Minibinder design review: a DinB-like domain-containing protein from Candidatus Rokubacteria bacterium

Target sequence: MDAAQFFMLRYEPLHATMTDRLVGDLSDAQLRARPHGQNSIAWLLWHVARAEDIGINRFAMDGREVFDEGGWATRLVTGRREVGTAMTSDEVSDLTTRVSLPALRAYWGAVGQRTVDIIRAYDATEWDKVVDPGRIHRVVRDEGGFGPHVNTQGVESYYAGMTRGWAFAQLALTHTWGHFFEGNVVRSLLGCP

Starting binder: GIVFNIDFIPDDDEDMSNEEMLEKLEERLEEMEESEDDPNIKELYKLVTQLLKLSAKVMMSDNDDDKEEYIELEDRVMDRIFRIFR

Structure prediction before any mutation:
Amino acid sequence: MDAAQFFMLRYEPLHATMTDRLVGDLSDAQLRARPHGQNSIAWLLWHVARAEDIGINRFAMDGREVFDEGGWATRLVTGRREVGTAMTSDEVSDLTTRVSLPALRAYWGAVGQRTVDIIRAYDATEWDKVVDPGRIHRVVRDEGGFGPHVNTQGVESYYAGMTRGWAFAQLALTHTWGHFFEGNVVRSLLGCP
Amino acid sequence: GIVFNIDFIPDDDEDMSNEEMLEKLEERLEEMEESEDDPNIKELYKLVTQLLKLSAKVMMSDNDDDKEEYIELEDRVMDRIFRIFR
């Protein structure tokens, strides 16, 4: 199977599982809870959605984020746009408290639909091309896309030399998958099935 | 217990290759595994680490055997998560 077929085979079940098994039927209070100071499930969904939006739409595509095209900054009510890497516990709590949960679910769905549409139309010859350093510089350094506490040089160095296919896999598969595991730890601490 | 966090960002004074960053992520997961008392959770950390390493390998090479191994390992990890965290 080619790279796009492999990506879709893994991406669609993961996106659905985040929706159906991580978020599921949890109450608003459960989605906002921070047992033992862990990241809330609401924060995890924000973090995953923002990272995927950037990875697909800014790094791989050099296009606009779903976040910007859909007016999600206003609809999500957080006053933030950063991925949230290295957020302090107080910042995690602030985002968790402020975020509109209906808007967050809708944003996650919109990001997922955009990713599917892009991958289905993506030119196979583009998967092996290196991510343009200019795209990384704009998002990470000029726009502060990962947040004020990250090592911007380290983030730029991390993505330097990555192919577009690697950026897809890292920010829409591996990163999401790891936070799905983290989210299940949080569900267990809350006593949720 | 230890807060699980797979996001890795190098310190201000470090430049790292993708391989070096993956090694640092692996080291962090191993530290979290070592601090975990529940043997089922410890095994899950090991499986997640294997999956992340295989993910990197699959994306860097066009090998169908590696893709099939990834699918099998991911399914196994997912099944273990659902059994442990029900």
């Amino acid at each position: 199977m080619d790279a796009a077929q492999f990506f879709m085979l893994r991406y669609e079940p993961l996106h659905a599982t985040m929706t159906d098994r991580l978020v599921g039927d949890l109450s608003d209070a459960q989605l906002r809870a921070r047992p033992h100071g862990q990241n809330s499930i609401a924060w995890l969904l924000w973090h995953v959605a923002r990272a995927e939006d950037i990875g697909i739409n800014r790094f791989a595509m050099d296009g606009r984020e779903v976040f910007d095209e859909g007016g999600w900054a206003t609809r999500l009510v957080t006053g933030r746009r950063e991925v949230g890497t290295a957020m302090t516990s107080d910042e995690v709590s602030d985002l968790t408290t402020r975020v509109s949960l209906p808007a967050l679910r809708a944003y996650w769905g919109a990001v997922g639909q955009r990713t599917v549409d892009i991958i289905r139309a993506y030119d196979a010859t583009e998967w092996d091309k290196v991510v343009d350093p200019g795209r990384i510089h704009r998002v990470v350094r000029d726009e502060g896309g990962f947040g004020p506490h990250v090592n911007t040089q380290g983030v730029e160095s991390y993505y330097a030399g990555m192919t577009r296919g690697w950026a897809f896999a890292q920010l829409a598969l591996t990163h999401t998958w790891g936070h799905f595991f983290e989210g299940n730890v949080v569900r267990s601490l809350l006593g949720c099935p | 217990g230890i807060v699980f966090n797979i996001d890795f960002i190098p310190d201000d004074d470090e430049d790292m290759s993708n391989e070096e960053m993956l090694e640092k992520l692996e080291e962090r997961l191993e530290e979290m595994e070592e601090s975990e008392d529940d043997p089922n959770i410890k095994e899950l950390y090991k499986l997640v680490t294997q999956l992340l390493k295989l993910s990197a390998k699959v994306m860097m090479s066009d090998n169908d055997d590696d893709k099939e191994e990834y699918i099998e390992l991911e399914d196994r990890v997912m099944d273990r998560i659902f059994r442990i965290f029900r």

The site is mostly helical. The binder's helix 1 lies against target His175, Gly178 and His179, while helices 3 and 4 cover target Phe6, Arg10, Trp177 and Phe181. Helix 2 meets target Tyr158 and Met162. All structures and binding effects here are computed, not measured. Each round mutates the parent, the best design so far.

Round 1. In p.Ala56Lys + p.Ile71Val + p.Ile81Leu, binder Ala56 has no steady contact, Ile71 touches target Phe6, Leu9 and Arg10, and Ile81 touches target Trp177, Phe180 and Asn184. Predicted affinity is about flat, so the parent stays. Lys56 finds no partner, Val71 loses target Arg10, and Leu81 sits on target Trp177 and Phe181. These conservative hydrophobic swaps seem tolerated.

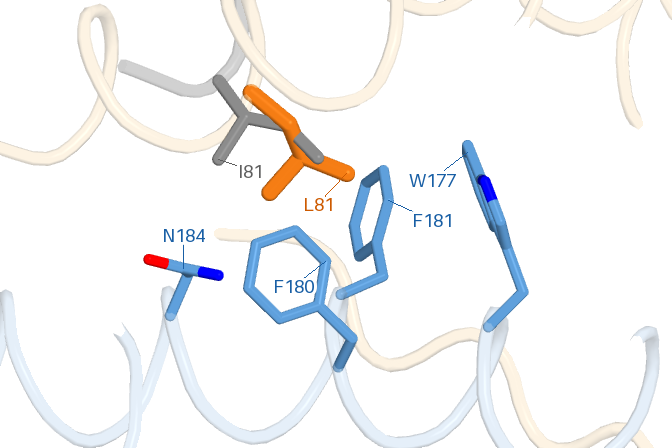
Binder p.Ile81Leu beside target Trp177, Phe180, Phe181 and Asn184, with the old side chain gray, the new one orange and target residues blue. Throughout, dashed lines are the polar contacts of just the one model drawn; some don't hold up in repeat predictions, and the text doesn't count them.

Round 2. The mutations p.Ile6Phe + p.Asn18Phe replace binder residues touching target His175, Gly178 and His179, and target Met162, respectively. Swapping them in is predicted to leave binding about equal, and neither is kept. Binder Phe6 leaves the histidines but reaches target Phe181, while Phe18 meets target Tyr158, Trp166 and Gln170. A loss and a gain may cancel.

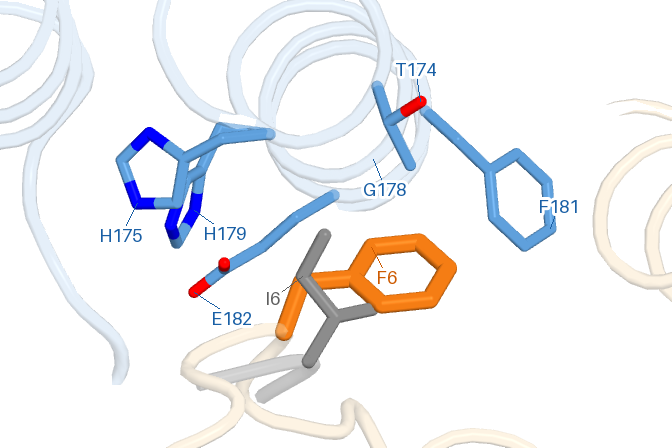
Binder p.Ile6Phe near target His175, Gly178, His179 and Phe181.

Round 3. Next, p.Glu74Gln + p.Ile81Leu alters two helix 4 residues that touch target Trp177; Glu74 also forms a salt bridge with target Arg10. Were the binder to take both, predicted binding would weaken, so they are dropped. The model cannot place this binder reliably. Since Leu81 appears tolerated in round 1, the lost charge is the likelier cause.

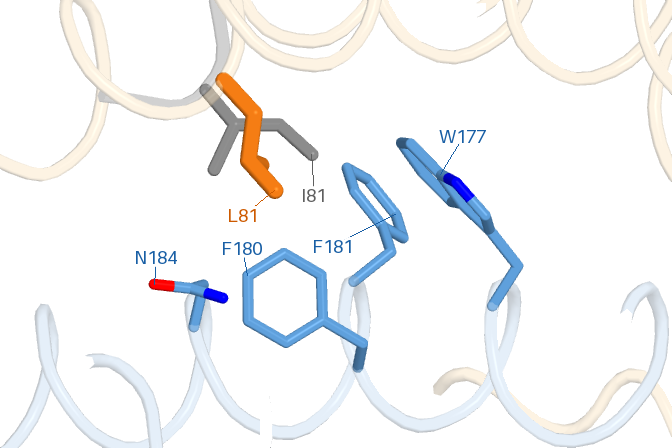
Binder p.Ile81Leu near target Trp177, Phe180, Phe181 and Asn184.

Round 4. In p.Ile2Tyr + p.Pro10Phe, binder Ile2 grazes target Gln38, while Pro10 touches target Gly154 and hydrogen-bonds through its backbone to Asn151. Predicted affinity rises sharply, making this the parent. Tyr2 still only grazes Gln38, but Phe10 lies against target Thr85, Gly154, Val155 and Tyr158. Covering that partly hydrophobic surface plausibly drives the gain, though neither mutation is tested alone.

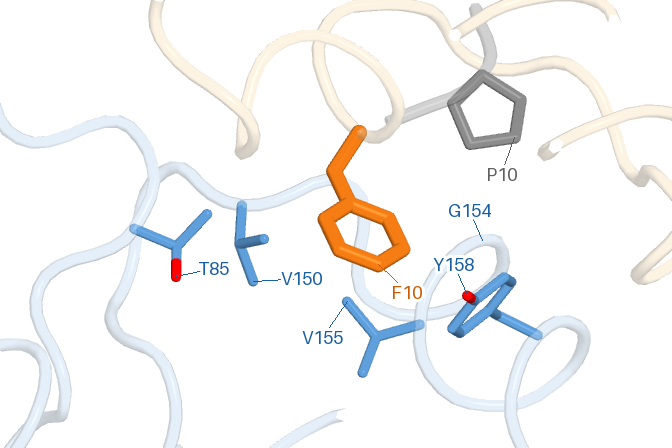
Binder p.Pro10Phe near target Thr85, Gly154, Val155 and Tyr158, with the old binder laid onto the new pose.

Round 5. Before p.Asp15Asn + p.Ser17Thr + p.Asn18Tyr, binder Asp15 hydrogen-bonds to target Ser157, Ser17 has no steady contact, and Asn18 touches target Trp166 and bonds to the Tyr158 backbone. Swapping in the trio gives a much stronger predicted binder, the new parent. Asn15 meets target Gln153 and bonds to the Gly154 backbone, while binder Thr17 remains free. Tyr18 rests on target Tyr158, Met162 and Trp166, which probably suit a ring, although the credit cannot be divided.

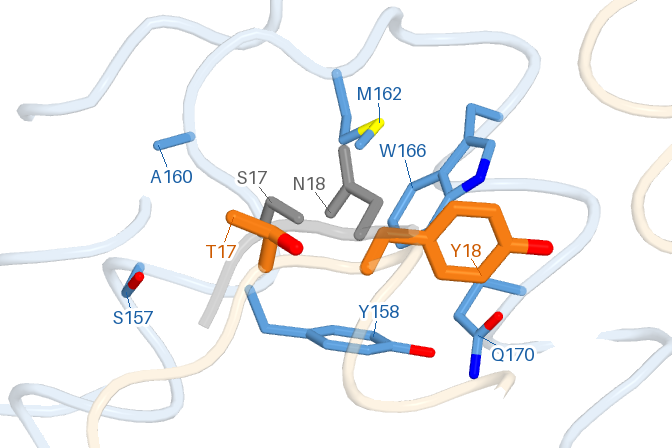
Binder p.Asn18Tyr and p.Ser17Thr near target Tyr158, Met162 and Trp166.

Round 6. For p.Ile6Trp + p.Glu74Asp, binder Ile6 now touches target Thr174, His175, Gly178 and His179, and Glu74 only brushes target Arg10 and Trp177. Taking both would bring a large predicted loss, so the parent stays. Asp74 forms a salt bridge with Arg10 and a hydrogen bond with Trp177, but Trp6 loses target Thr174 and His175. The bulky indole may fit poorly against this helix.

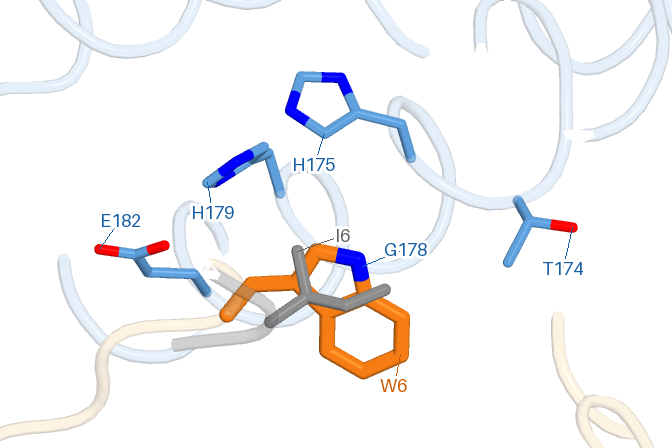
Binder p.Ile6Trp near target Thr174, His175, Gly178 and His179.

Round 7. In p.Asp12Ser + p.Met59Val + p.Met60Leu, the binder's Asp12 backbone bonds to target Asn151, Met59 touches target Trp166, Ala169 and Gln170, and Met60 grazes Trp166. Predicted affinity goes down, and the set is dropped. Ser12 loses the bond, Val59 keeps only Trp166, and Leu60 has no steady partner. Valine may be too short here.

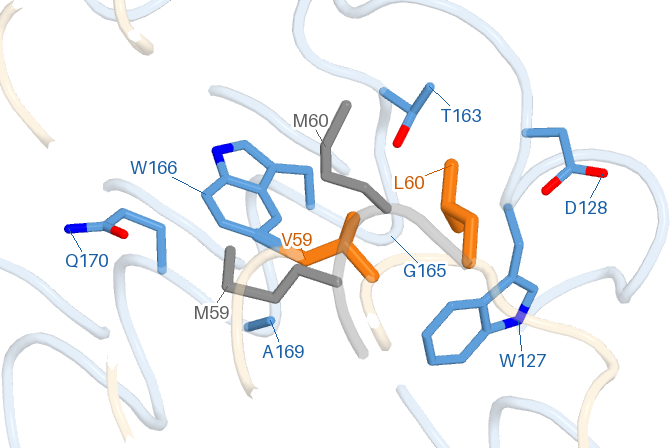
Binder p.Met59Val and p.Met60Leu near target Trp166, Ala169 and Gln170.

Round 8. The set p.Ile6Phe + p.Ile71Leu + p.Met78Leu changes the binder's contacts with target Thr174, His175, Gly178 and His179; with target Phe6 and Leu9; and with target Thr17, Trp177 and Phe180, respectively. Swapping it in yields a weaker predicted binder, which is not kept. Leu71 adds target Met1, but binder Phe6 loses target Thr174 and Leu78 loses target Thr17. Either gap could matter.

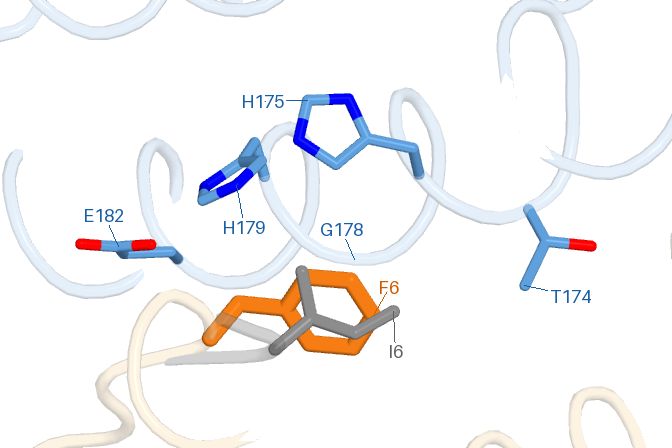
Binder p.Ile6Phe near target Thr174, His175, Gly178 and His179.

Round 9. In p.Val3Lys + p.Tyr18Gln + p.Met78Leu, binder Val3 touches target Gln38, Glu182 and Val185, Tyr18 covers target Tyr158, Met162 and Trp166, and Met78 spans target Thr17, Trp177 and Phe180. With these changes, predicted binding would fall steeply, so the parent stands. Lys3 only skims Gln38, Gln18 gains a bond to the Tyr158 backbone but loses Met162, and Leu78 again misses target Thr17. Reduced hydrophobic cover is a likely explanation.

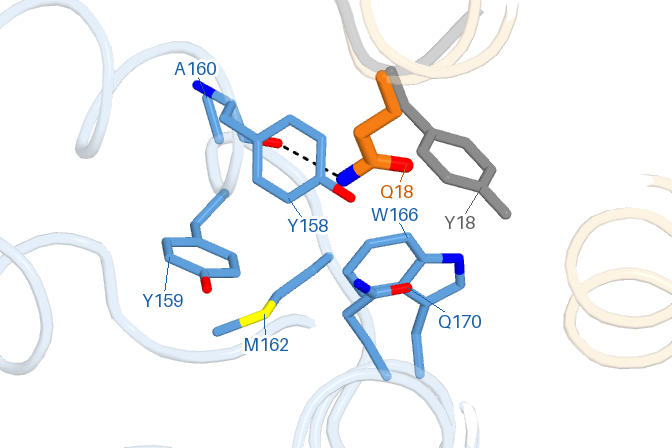
Binder p.Tyr18Gln near target Tyr158, Met162 and Trp166.

Round 10. Before p.Phe4Lys + p.Phe10Tyr + p.Met59Leu, binder Phe4 rests on target Phe181, Phe10 on target Thr85 and Tyr158, and Met59 on target Trp166, Ala169 and Gln170. Predicted affinity drops sharply, and none is kept. Lys4 leaves Phe181 and Leu59 loses Gln170, while Tyr10 adds target Val155 and a hydrogen bond to Tyr159. The lost aromatic pairing at binder position 4 may outweigh those additions.

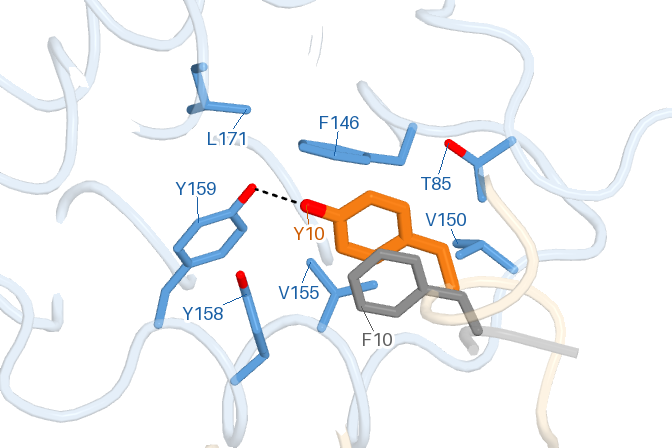
Binder p.Phe10Tyr near target Thr85, Val155, Tyr158 and Tyr159.

Round 11. In p.Asn5Tyr + p.Leu44Lys + p.Leu51Met, the old binder residues touch target Glu182, Phe181 and Trp177, respectively. Swapping in all three gives a far weaker predicted binder, which is discarded. No dependable bound arrangement emerges. A charge at the hydrophobic Phe181 patch is one plausible cause.

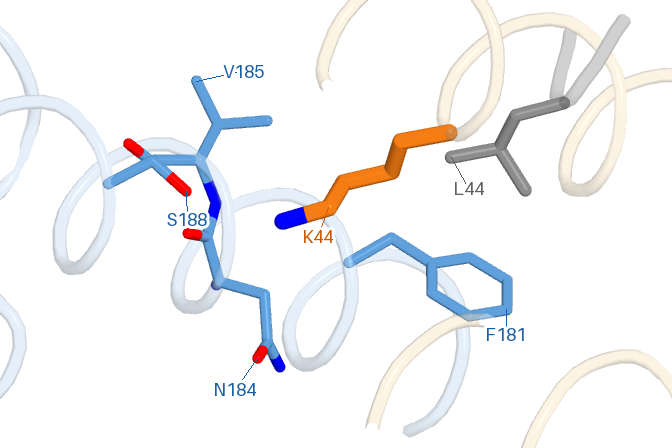
Binder p.Leu44Lys near target Phe181, Asn184, Val185 and Ser188.

Round 12. For p.Phe4Trp + p.Asp64Glu + p.Phe82Asn, binder Phe4 touches target Phe181, Asp64 bonds to the target's Met1 backbone, and Phe82 lies on target Arg21. Were the binder to adopt these, predicted binding would decline, so the parent remains. Trp4 adds target Gly178, Glu64 keeps its bond, and Asn82 hydrogen-bonds to Arg21. Binder Ile81 loses Phe181, but the contacts offer no clear explanation.

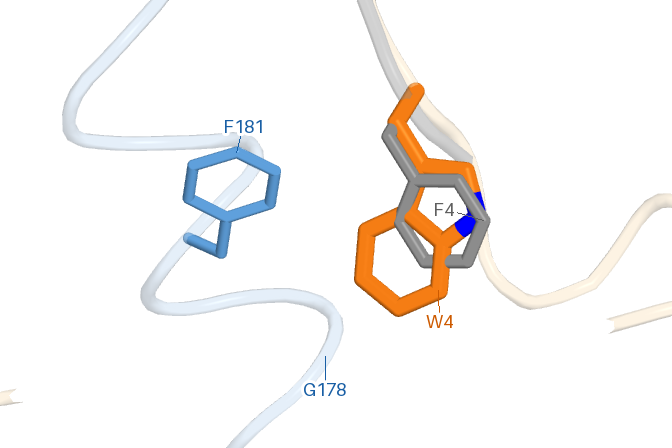
Binder p.Phe4Trp near target Gly178 and Phe181.

Round 13. In p.Met16Leu + p.Lys57Pro + p.Met60Leu, binder Met16 brushes target Ser157 and Tyr158, Lys57 has no steady contact, and Met60 brushes target Trp166. Predicted affinity goes up, and this becomes the parent. The Leu16 backbone bonds to target Ser157, while Pro57 and Leu60 make no steady contact. Binder Ser55 gains hydrogen bonds to target Arg10 and Thr174. Proline may reshape helix 3, but its effect is not isolated.

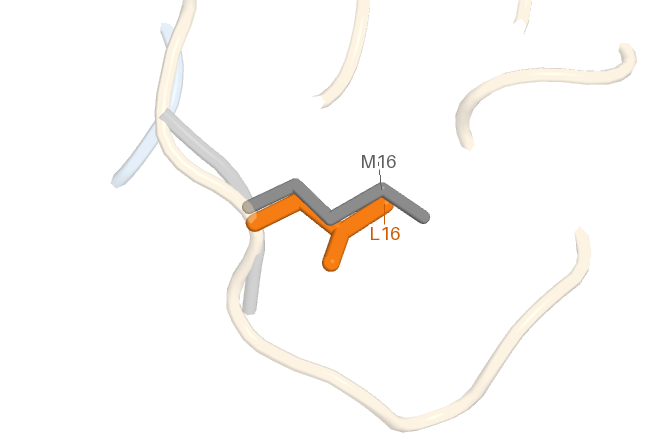
Binder p.Met16Leu, with no target residue close enough to be drawn.

Round 14. Before p.Ile6Trp + p.Asp11Asn + p.Ala56Pro, binder Ile6 touches target Thr174, His175, Gly178 and His179, Asp11 has no steady partner, and Ala56 touches target Trp166. Swapping these in leaves a much weaker predicted binder, so they are dropped. Asn11 reaches target Ala86 and Pro56 adds target Thr174, which Trp6 loses. Indole bulk or a second helix 3 proline could be responsible.

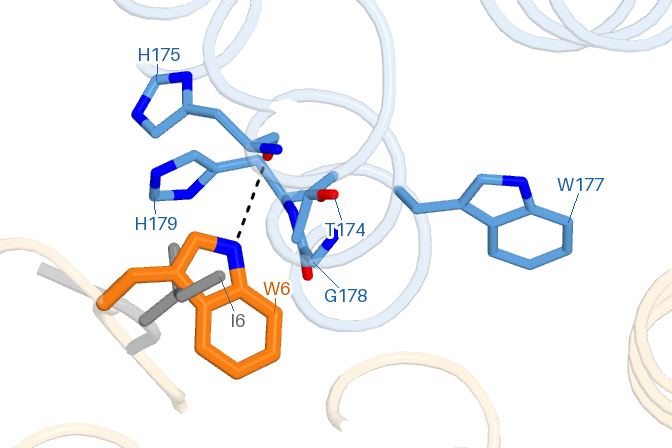
Binder p.Ile6Trp near target Thr174, His175, Gly178 and His179.

Round 15. In p.Leu16Arg + p.Arg86Gln, the binder's Leu16 backbone bonds to target Ser157, and Arg86 grazes target Cys192 and Pro193. Taking both would leave predicted binding about unchanged, so the parent stays. Arg16 keeps the bond and adds a backbone bond with target Tyr158, while Gln86 rests on Pro193. Binder position 16 bonds through its main chain, which may explain the tolerance.

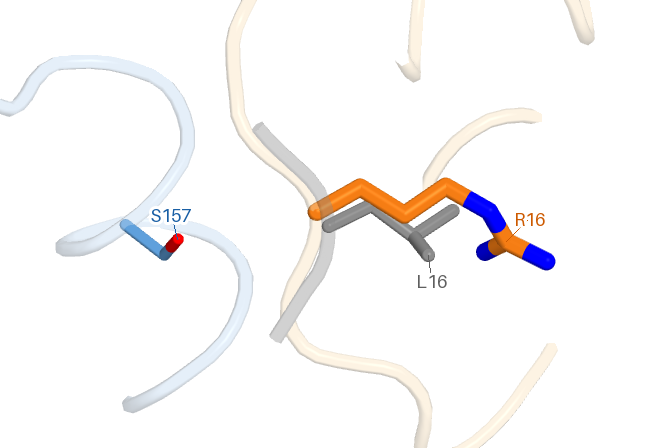
Binder p.Leu16Arg near target Ser157.

Round 16. The pair p.Ile6Trp + p.Asp11Asn again replaces the binder isoleucine touching target Thr174, His175, Gly178 and His179, and the unpartnered aspartate. Predicted affinity falls sharply, and the parent stands. Trp6 shifts to target Phe181 and Glu182, Asn11 touches target Ala86, and binder Asp7 loses its bond to target His175. A large loss thus does not require Pro56, and Trp6, shared with rounds 6 and 14, is the leading suspect.

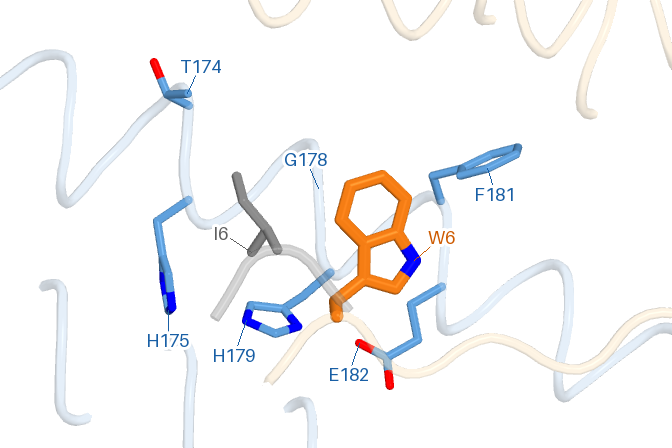
Binder p.Ile6Trp near target His175, Gly178, Phe181 and Glu182.

The best design comes from round 13 and retains the mutations of rounds 4 and 5. It is predicted to bind far better than the start, with a confidently modelled interface.

Final binder: GYVFNIDFIFDDDENLTYEEMLEKLEERLEEMEESEDDPNIKELYKLVTQLLKLSAPVMLSDNDDDKEEYIELEDRVMDRIFRIFR

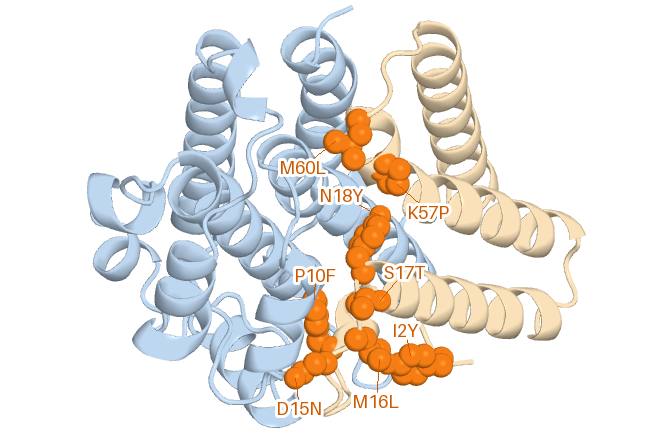
The final complex, with the target pale blue, the binder pale orange and side chains that differ from the start as orange spheres.

The predictions favor aromatic binder residues around target Tyr158, namely Phe10 and Tyr18, and a compact Ile6 against target Gly178. They favor hydrophobic cover of target Phe181 by binder Phe4, Leu44, Tyr45 and Val48, and of target Trp177 and Phe180 by Leu51, Met78 and Ile81. Long, flexible methionines appear to suit binder positions 59 and 78. The favored polar contacts are binder Asp7 with target His47, His175 and His179, and binder Ser55 and Glu74 with target Arg10.

The predictions disfavor tryptophan at binder position 6 most consistently. More tentatively, since every mutation travels with others, they argue against lysine at positions 3, 4 and 44, a neutral residue at 74, and giving up the ring at 18.